# Designing a minibinder for the Gp138 spike protein

The target is a Gp138 family membrane-puncturing spike protein from Acinetobacter baumannii.

Target sequence: MALSNNERSPHLLNAINDAIKSALAVLWTNLPCIVDSYDPDKQTVSVTPAIQIPVMREDGSMELVDLPLIPDVPVCWPKAGGFALTFPVKRGDECLVHFSSRCIDLWWQNGGIQPPFENRKHDLSDGFATFAPQSQPKRLKNVATDAVELRNDGGNAKIRINDAG

Starting minibinder: SLRKEIMRIIIEILEELFERIFEYQTSNFETLLRKYDKHASSSSSSRSSRRSRRVFRNIRRLLEISENTKRKNEEVIEELKEILEEMD

Predicted structure:
């Protein structure tokens, strides 16, 4: 039975929308992750992404699956001008992994201005880890509102700078 | 007709786009598999071995899901080609 013009239009529009969704689904920007291990010599982490992705089963139902462990993710320290702030990264720490627009392999290995080694874009293999976002259960308690603090989690060891000088 | 010719071009573009997306997703997971294999080879504990098998299983499942999506996309393209053949 031939489809009417109205039935044909929804089929094409649906296919275009599906292609857009599929393209966006492979574009990785950043993910909250949990540290699995830390290599202090390379200053890299292996991480487990904390967000599951939905996938469609053959019967049309949706299933949530884990993203796999991502190894060898360089850590970003606050670092400039010959100075750095470093942290004793441990398994279980929460981090944000940012995925580079392009392949970083040669830059990571050599520094300086480098070409991409592979034609990867927004790829899970090209991440940088920062230690900024924390889930609500792991948020700091008693965060100062009147000073800048460098502190441990418990708040019993700190360096403060306030307005009083 | 001009409408039919425009539709044919859109279907060709859409088919190419689906192929590119599949290549990207597959490449993403295959690269991750290679990187993880290097990482795991630096460890020799039995706990590390069980973790490695779980990670490889997870990546292979994601690759299988990518193949399923590819087959469904091919069906969509074939349906669109049938509609095209029926246009004036």
């Amino acid at each position: 039975m031939a489809l009417s013009n109205n039935e044909r239009s929804p089929h094409l529009l649906n296919a275009i929308n599906d292609a857009i969704k599929s393209a966006l689904a492979v574009l990785w920007t950043n993910l909250p992750c949990i540290v699995d291990s830390y290599d202090p010599d390379k200053q890299t982490v292996s991480v487990t992404p904390a967000i599951q992705i939905p996938v469609m089963r053959e019967d049309g139902s949706m299933e949530l699956v884990d993203l796999p462990l991502i190894p060898d993710v360089p850590v970003c320290w606050p670092k400039a001008g010959g100075f750095a702030l470093t942290f004793p990264v441990k398994r279980g720490d929460e981090c944000l992994v940012h995925f580079s627009s392009r392949c970083i392999d040669l830059w990571w290995q050599n520094g300086g201005i480098q070409p991409p080694f592979e034609n990867r874009k927004h790829d899970l293999s090209d991440g940088f880890a920062t230690f900024a976002p924390q889930s609500q259960p792991k948020r700091l308690k008693n965060v100062a509102t009147d000073a800048v603090e460098l502190r441990n989690d418990g708040g019993n060891a700190k360096i403060r700078i306030n307005d009083a000088g | 007709s001009l409408r039919k010719e425009i539709m044919r071009i859109i279907i060709e573009i859409l088919e190419e786009l689906f192929e590119r997306i599949f290549e990207y997703q597959t490449s993403n997971f295959e690269t991750l598999l290679r990187k993880y294999d290097k990482h795991a080879s630096s460890s020799s504990s039995s706990r590390s071995s069980r973790r490695s098998r779980r990670v490889f299983r997870n990546i292979r499942r994601l690759l299988e899901i990518s193949e399923n999506t590819k087959r469904k996309n091919e069906e969509v393209i074939e349906e669109l080609k049938e509609i095209l053949e029926e246009m004036d």

All structures and binding outcomes here come from computed predictions, not measurements.

## Helix 1 and the binder's C-terminal end

The starting sequence is the first template, the best design so far against which mutations are judged. Its Lys35, in helix 1, forms a salt bridge with the target's Asp105 and hydrogen-bonds to the backbone of Ser125, while its Glu86, ending helix 2, makes no lasting contact. Is predicted binding preserved, improved or reduced with tyrosine in place of both?

Reduced. The model cannot place this design on the target with confidence. Losing the charge pair with Asp105 is a plausible cause, but this design alone cannot separate the mutations.

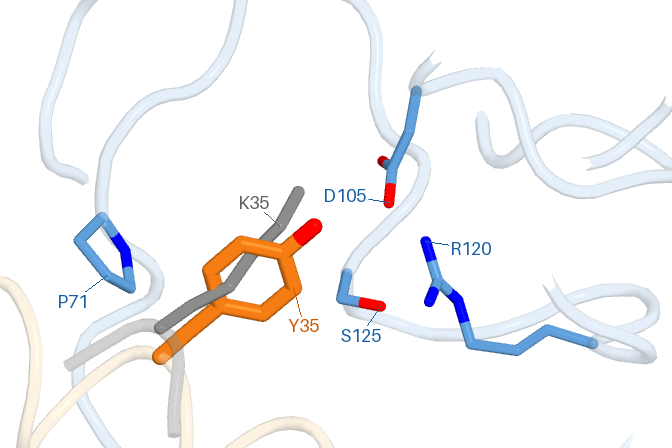
Tyrosine (orange) in place of Lys35 (gray), with the target's Pro71, Asp105, Arg120 and Ser125 in blue. Throughout, dashed lines are the polar contacts of just the one model drawn; the text counts only contacts that most of the models share.

Does tyrosine in place of the binder's unengaged Glu86, on its own, improve predicted binding?

No; it is neither better nor worse. The tyrosine finds no stable partner either, which points to Tyr35 as the source of the previous loss.

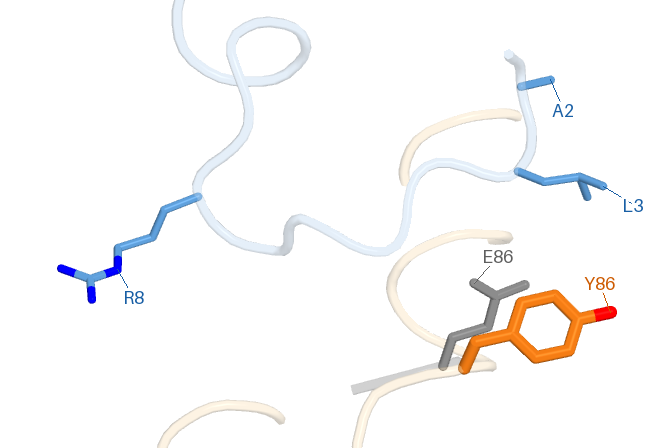
Tyrosine in place of Glu86, with the target's Ala2, Leu3 and Arg8.

With phenylalanine in place of that same Glu86, is the design predicted to bind more strongly or more weakly than the template?

Neither; it is about on par. This ring also fails to settle against the target, so the position seems to lie outside the working interface. Glu86 stays.

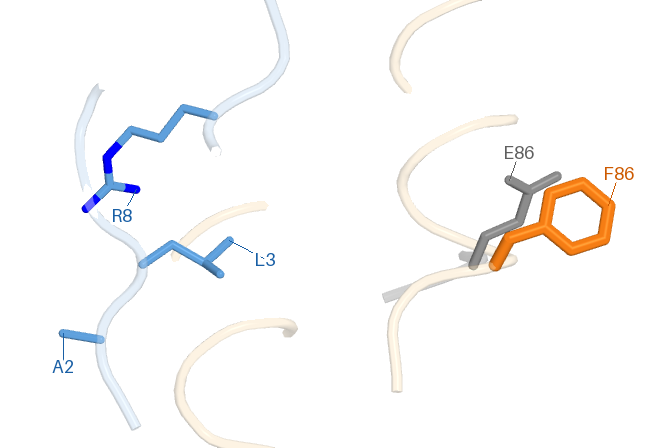
Phenylalanine in place of Glu86, with the target's Ala2, Leu3 and Arg8.

The binder's Ile10, early in helix 1, rests against the target's Leu12. What is valine in place of Ile10, together with methionine in place of the salt-bridging Lys35, likely to do to predicted binding?

Likely diminish it. Val10 still reaches Leu12, Met35 lies against the target's Pro71 and Ser125, and the binder's Leu32 gains contact with Leu124. Uncharged methionine cannot pair with Asp105, which may be the cost, though the shorter valine could contribute.

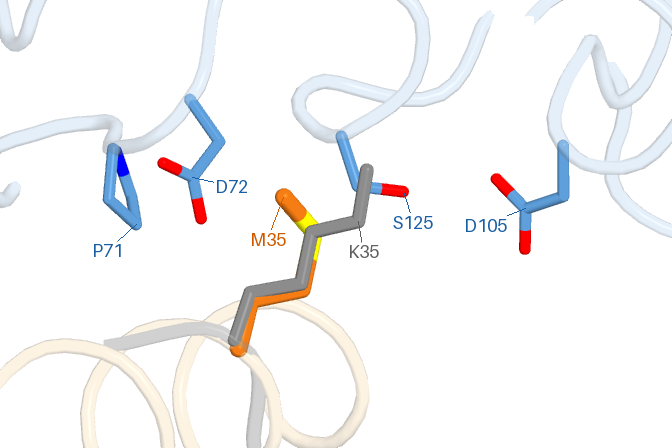
Methionine in place of Lys35, with the target's Pro71, Asp72, Asp105 and Ser125.

## Along helix 2

Near the end of helix 2, the binder's Ile83 leans on the target's His11. Is predicted binding preserved, improved or reduced with glutamate in its place?

Improved. Glu83 trades that contact for a hydrogen bond to the target's Ser9. This polar edge of the site probably suits a hydrogen-bond acceptor better than a hydrocarbon side chain. The design becomes the template.

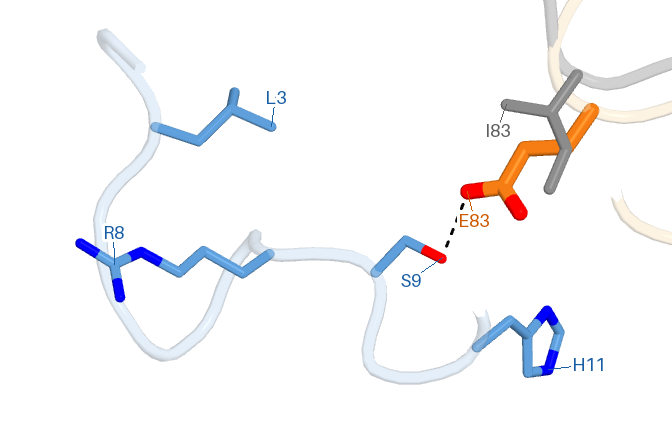
Glutamate in place of Ile83, with the target's Leu3, Arg8, Ser9 and His11.

The binder's Arg51 forms a salt bridge with the target's Asp36 but also sits near the like-charged Arg91. Does asparagine in place of Arg51 improve predicted binding?

No; it is essentially unchanged. Asn51 has no persistent contact with the target. Attraction and repulsion disappear together and may roughly cancel. Arg51 stays.

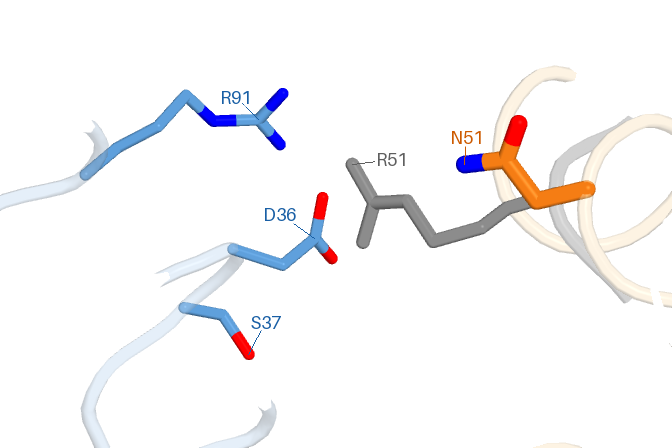
Asparagine in place of Arg51, with the target's Asp36, Ser37 and Arg91.

The binder's Leu80 nestles against His11 and Leu12 in a target helix. With tyrosine in place of Leu80, is the predicted binding stronger or weaker than the template's?

Weaker. Tyr80 keeps those neighbors, adds Ala15 and hydrogen-bonds to the backbone of His11, but farther along the helix the binder's Asn58 loses the target's Pro68. The bulkier ring may shift how helix 2 sits, outweighing the local gains.

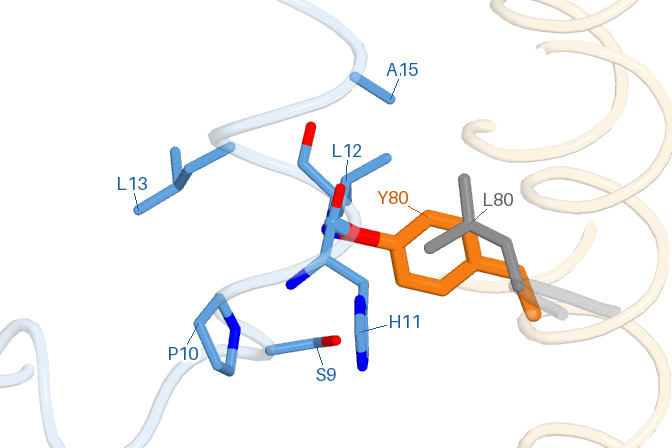
Tyrosine in place of Leu80, with target residues including His11, Leu12 and Ala15.

The binder's Leu62 touches the target's Pro68, and the binder's Asn68 touches the target's Glu58. What are tyrosine in place of Leu62 and aspartate in place of Asn68 likely to do to predicted binding?

Likely diminish it sharply. No reliable bound arrangement emerges. Aspartate could repel Glu58, and tyrosine could be too long for the space beside Pro68, but neither mutation is tested alone.

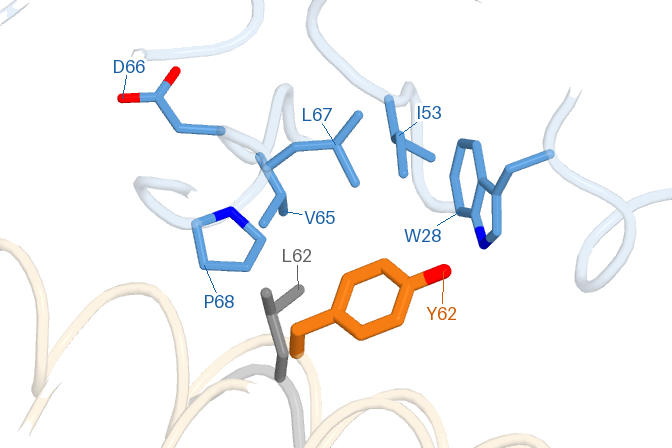
Tyrosine in place of Leu62, with target residues including Ile53, Leu67 and Pro68.

## The middle of helix 1

In the template, which still differs from the start only by Glu83, Lys35 pairs with the target's Asp105 and lies by Ser125 and the like-charged Arg120. Is predicted binding preserved, improved or reduced with arginine in place of Lys35?

Preserved. Arg35 stays against Ser125, showing neither the salt bridge nor the close approach to Arg120. Keeping a positive charge in this area may matter more than the exact pairing. Lys35 stays.

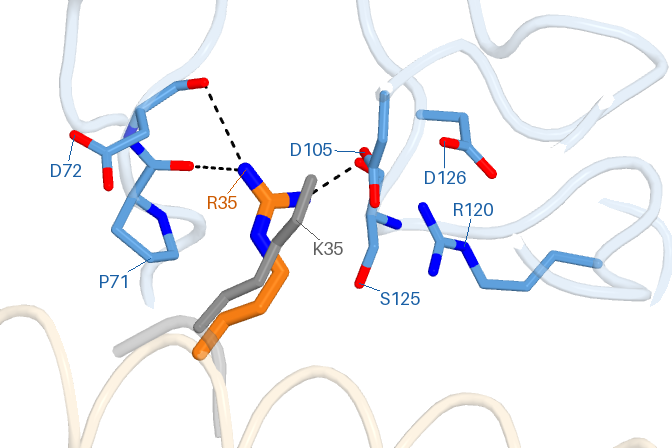
Arginine in place of Lys35, with target residues including Asp105, Arg120 and Ser125.

The binder's Asn28 hydrogen-bonds to the target's Asp123 and to the backbone of Leu124. Does glutamine in place of Asn28 improve predicted binding?

Yes, an improvement. Gln28 remains in contact with Asp123 and now hydrogen-bonds to the target's Trp28 and the backbone of Val26. Its extra methylene probably lets the same amide group reach partners that asparagine cannot. This design becomes the template.

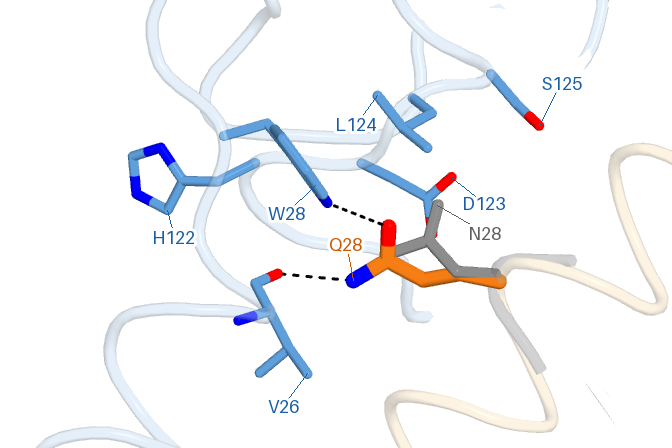
Glutamine in place of Asn28, with target residues including Val26, Trp28, Asp123 and Leu124.

The binder's Tyr24 lies against the target's Val26, while Val76, over in helix 2, only grazes Ala15. With histidine in place of Tyr24 and isoleucine in place of Val76, is the design predicted to be a stronger or weaker binder?

Neither; it roughly matches the template. His24 lets go of Val26, Ile76 brushes Ala15 and Asp18, and the binder's Lys72 loses touch with Glu58. The lost contacts may be minor, or the mutations may offset each other. Neither is kept.

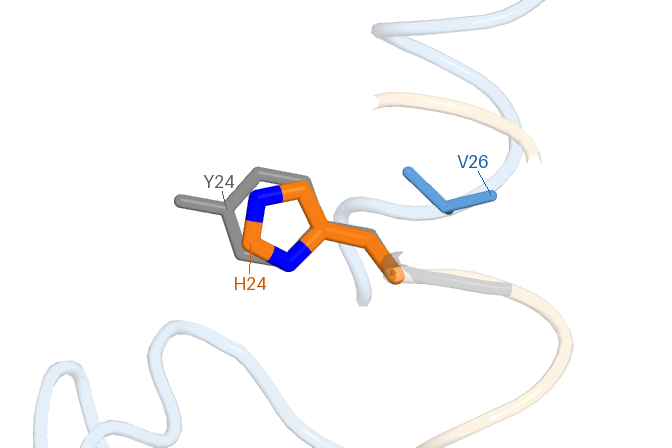
Histidine in place of Tyr24, with the target's Val26.

Lys35 still pairs with the target's Asp105 in this template. What is methionine in its place, with no other mutation, likely to do to predicted binding?

Likely diminish it. Met35 again meets Pro71 and Ser125, without a salt bridge. Methionine is thus enough to cause a loss, and since arginine is tolerated, the missing positive charge is the likeliest reason.

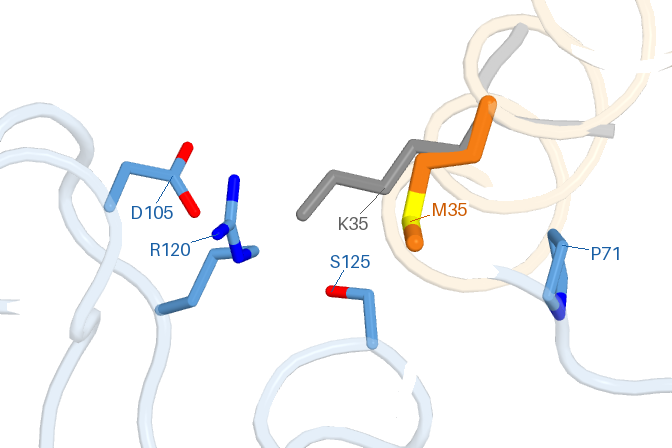
Methionine in place of Lys35, with the target's Pro71, Asp105, Arg120 and Ser125.

A helical turn away, the binder's Thr31 sits against the target's Arg120. Is predicted binding preserved, improved or reduced with tyrosine in place of Thr31?

Reduced. Tyr31 touches Arg120 and Ser125, and the binder's Leu14 picks up Ile16. However, the binder's Arg34 loses its salt bridge to Glu118, and Lys35 leaves Asp105 for Pro71. The large ring appears to crowd its charged neighbors away from their partners.

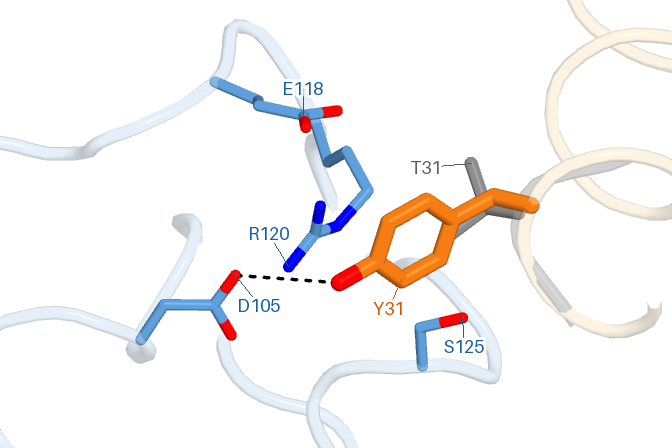
Tyrosine in place of Thr31, with the target's Asp105, Glu118, Arg120 and Ser125.

## Across both helices

The binder's Ser42, late in helix 1, has no regular partner, and Leu62 in helix 2 touches the target's Pro68. Does glutamate in place of Ser42, with histidine in place of Leu62, improve predicted binding?

Yes, it does. Glu42 forms a salt bridge with the target's Lys42. His62 fits against Ile53, Leu67 and Pro68 and hydrogen-bonds to the backbone of Asp66. The binder's Phe29 also gains Pro68 and Leu124, and its Val55 gains Leu69, although Lys72 loses Glu58. The new charge pair and the compact polar ring could each help, so the credit cannot be divided. Both mutations enter the template.

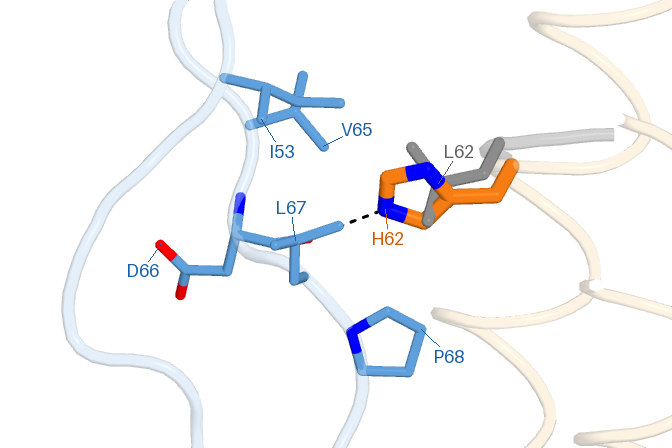
Histidine in place of Leu62, with the target's Ile53, Val65, Asp66, Leu67 and Pro68.

The binder's Lys35 retains its salt bridge to Asp105, and Asn73 in helix 2 has no consistent contact. With arginine in place of both, is predicted binding stronger or weaker than the template's?

Neither; it is about level. Arg35 pairs with Asp105 this time, and Arg73 forms a salt bridge with the target's Asp18 and a hydrogen bond to Ser22. The binder's His39 gains Asp72, while Lys72 loses a hydrogen bond to the backbone of Met56. The contacts do not explain why these additions bring no gain. The template is unchanged.

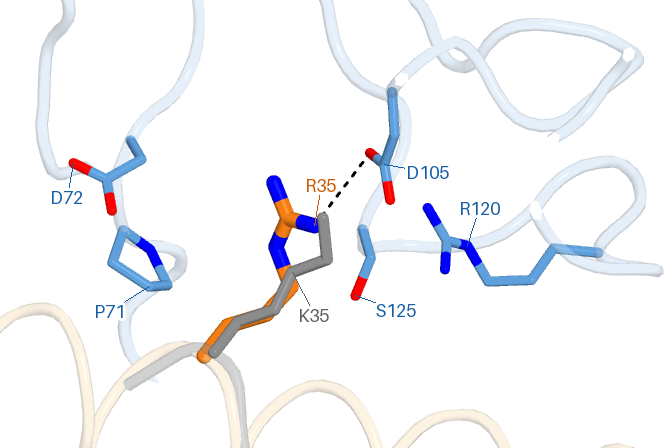
Arginine in place of Lys35, with target residues including Asp105, Arg120 and Ser125.

Near the start of helix 1, the binder's Met7 only skims the target's Ser9 and Leu12. What is phenylalanine in place of Met7 likely to do to predicted binding?

Likely nothing. Phe7 sits more firmly against both, and Glu83 adds contact with Ser9. Meanwhile the binder's Lys72 loses its hydrogen bonds to the backbone of Met56 and Arg57, and Glu79 loses its bond to His11. The gains and losses may balance. Met7 stays.

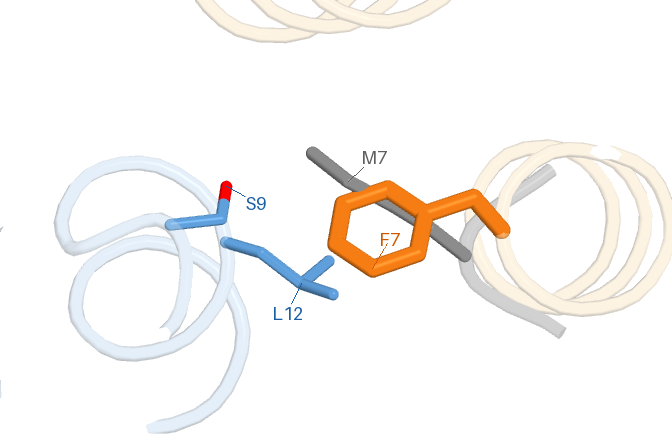
Phenylalanine in place of Met7, with the target's Ser9 and Leu12.

## The whole interface

The best design carries glutamine in place of Asn28, glutamate in place of Ser42, histidine in place of Leu62 and glutamate in place of Ile83. It is predicted to bind far better than the start, with a confidently modelled interface.

Final sequence: SLRKEIMRIIIEILEELFERIFEYQTSQFETLLRKYDKHASESSSSRSSRRSRRVFRNIRRHLEISENTKRKNEEVIEELKEELEEMD

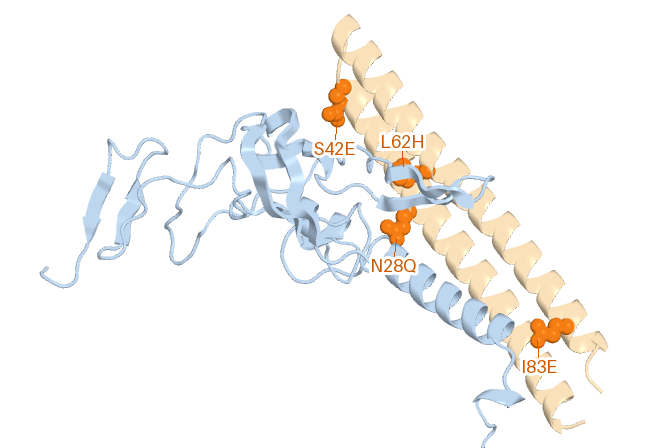
The final complex, with the target pale blue, the binder pale orange and the side chains that differ from the start as orange spheres.

The predictions favor a hydrophobic face with well-matched polar residues around it. The binder's Ile10, Leu14, Leu17, Phe18, Ile21 and Leu80 cover the target helix from His11 to Ala23, while Phe29, Leu32, Tyr36, Val55 and Ile59 cover the loop from Pro68 to Pro71. Most of these are never varied, so their importance is inferred from the structure.

Among the tested binder positions, the predictions favor lysine or arginine at 35 near the target's Asp105, glutamine at 28 to reach Val26 and Trp28, and glutamate at 83 to hydrogen-bond with Ser9. They also favor, as a pair, glutamate at 42 opposite Lys42 and histidine at 62 beside Ile53 and Pro68.

They disfavor an uncharged residue at 35, tyrosine at the already occupied contact positions 31 and 80, and especially Tyr62 combined with Asp68. The mutations tried at 7, 51 and 86 make little difference. On this target, added contacts seem most useful when the rest of the interface stays seated.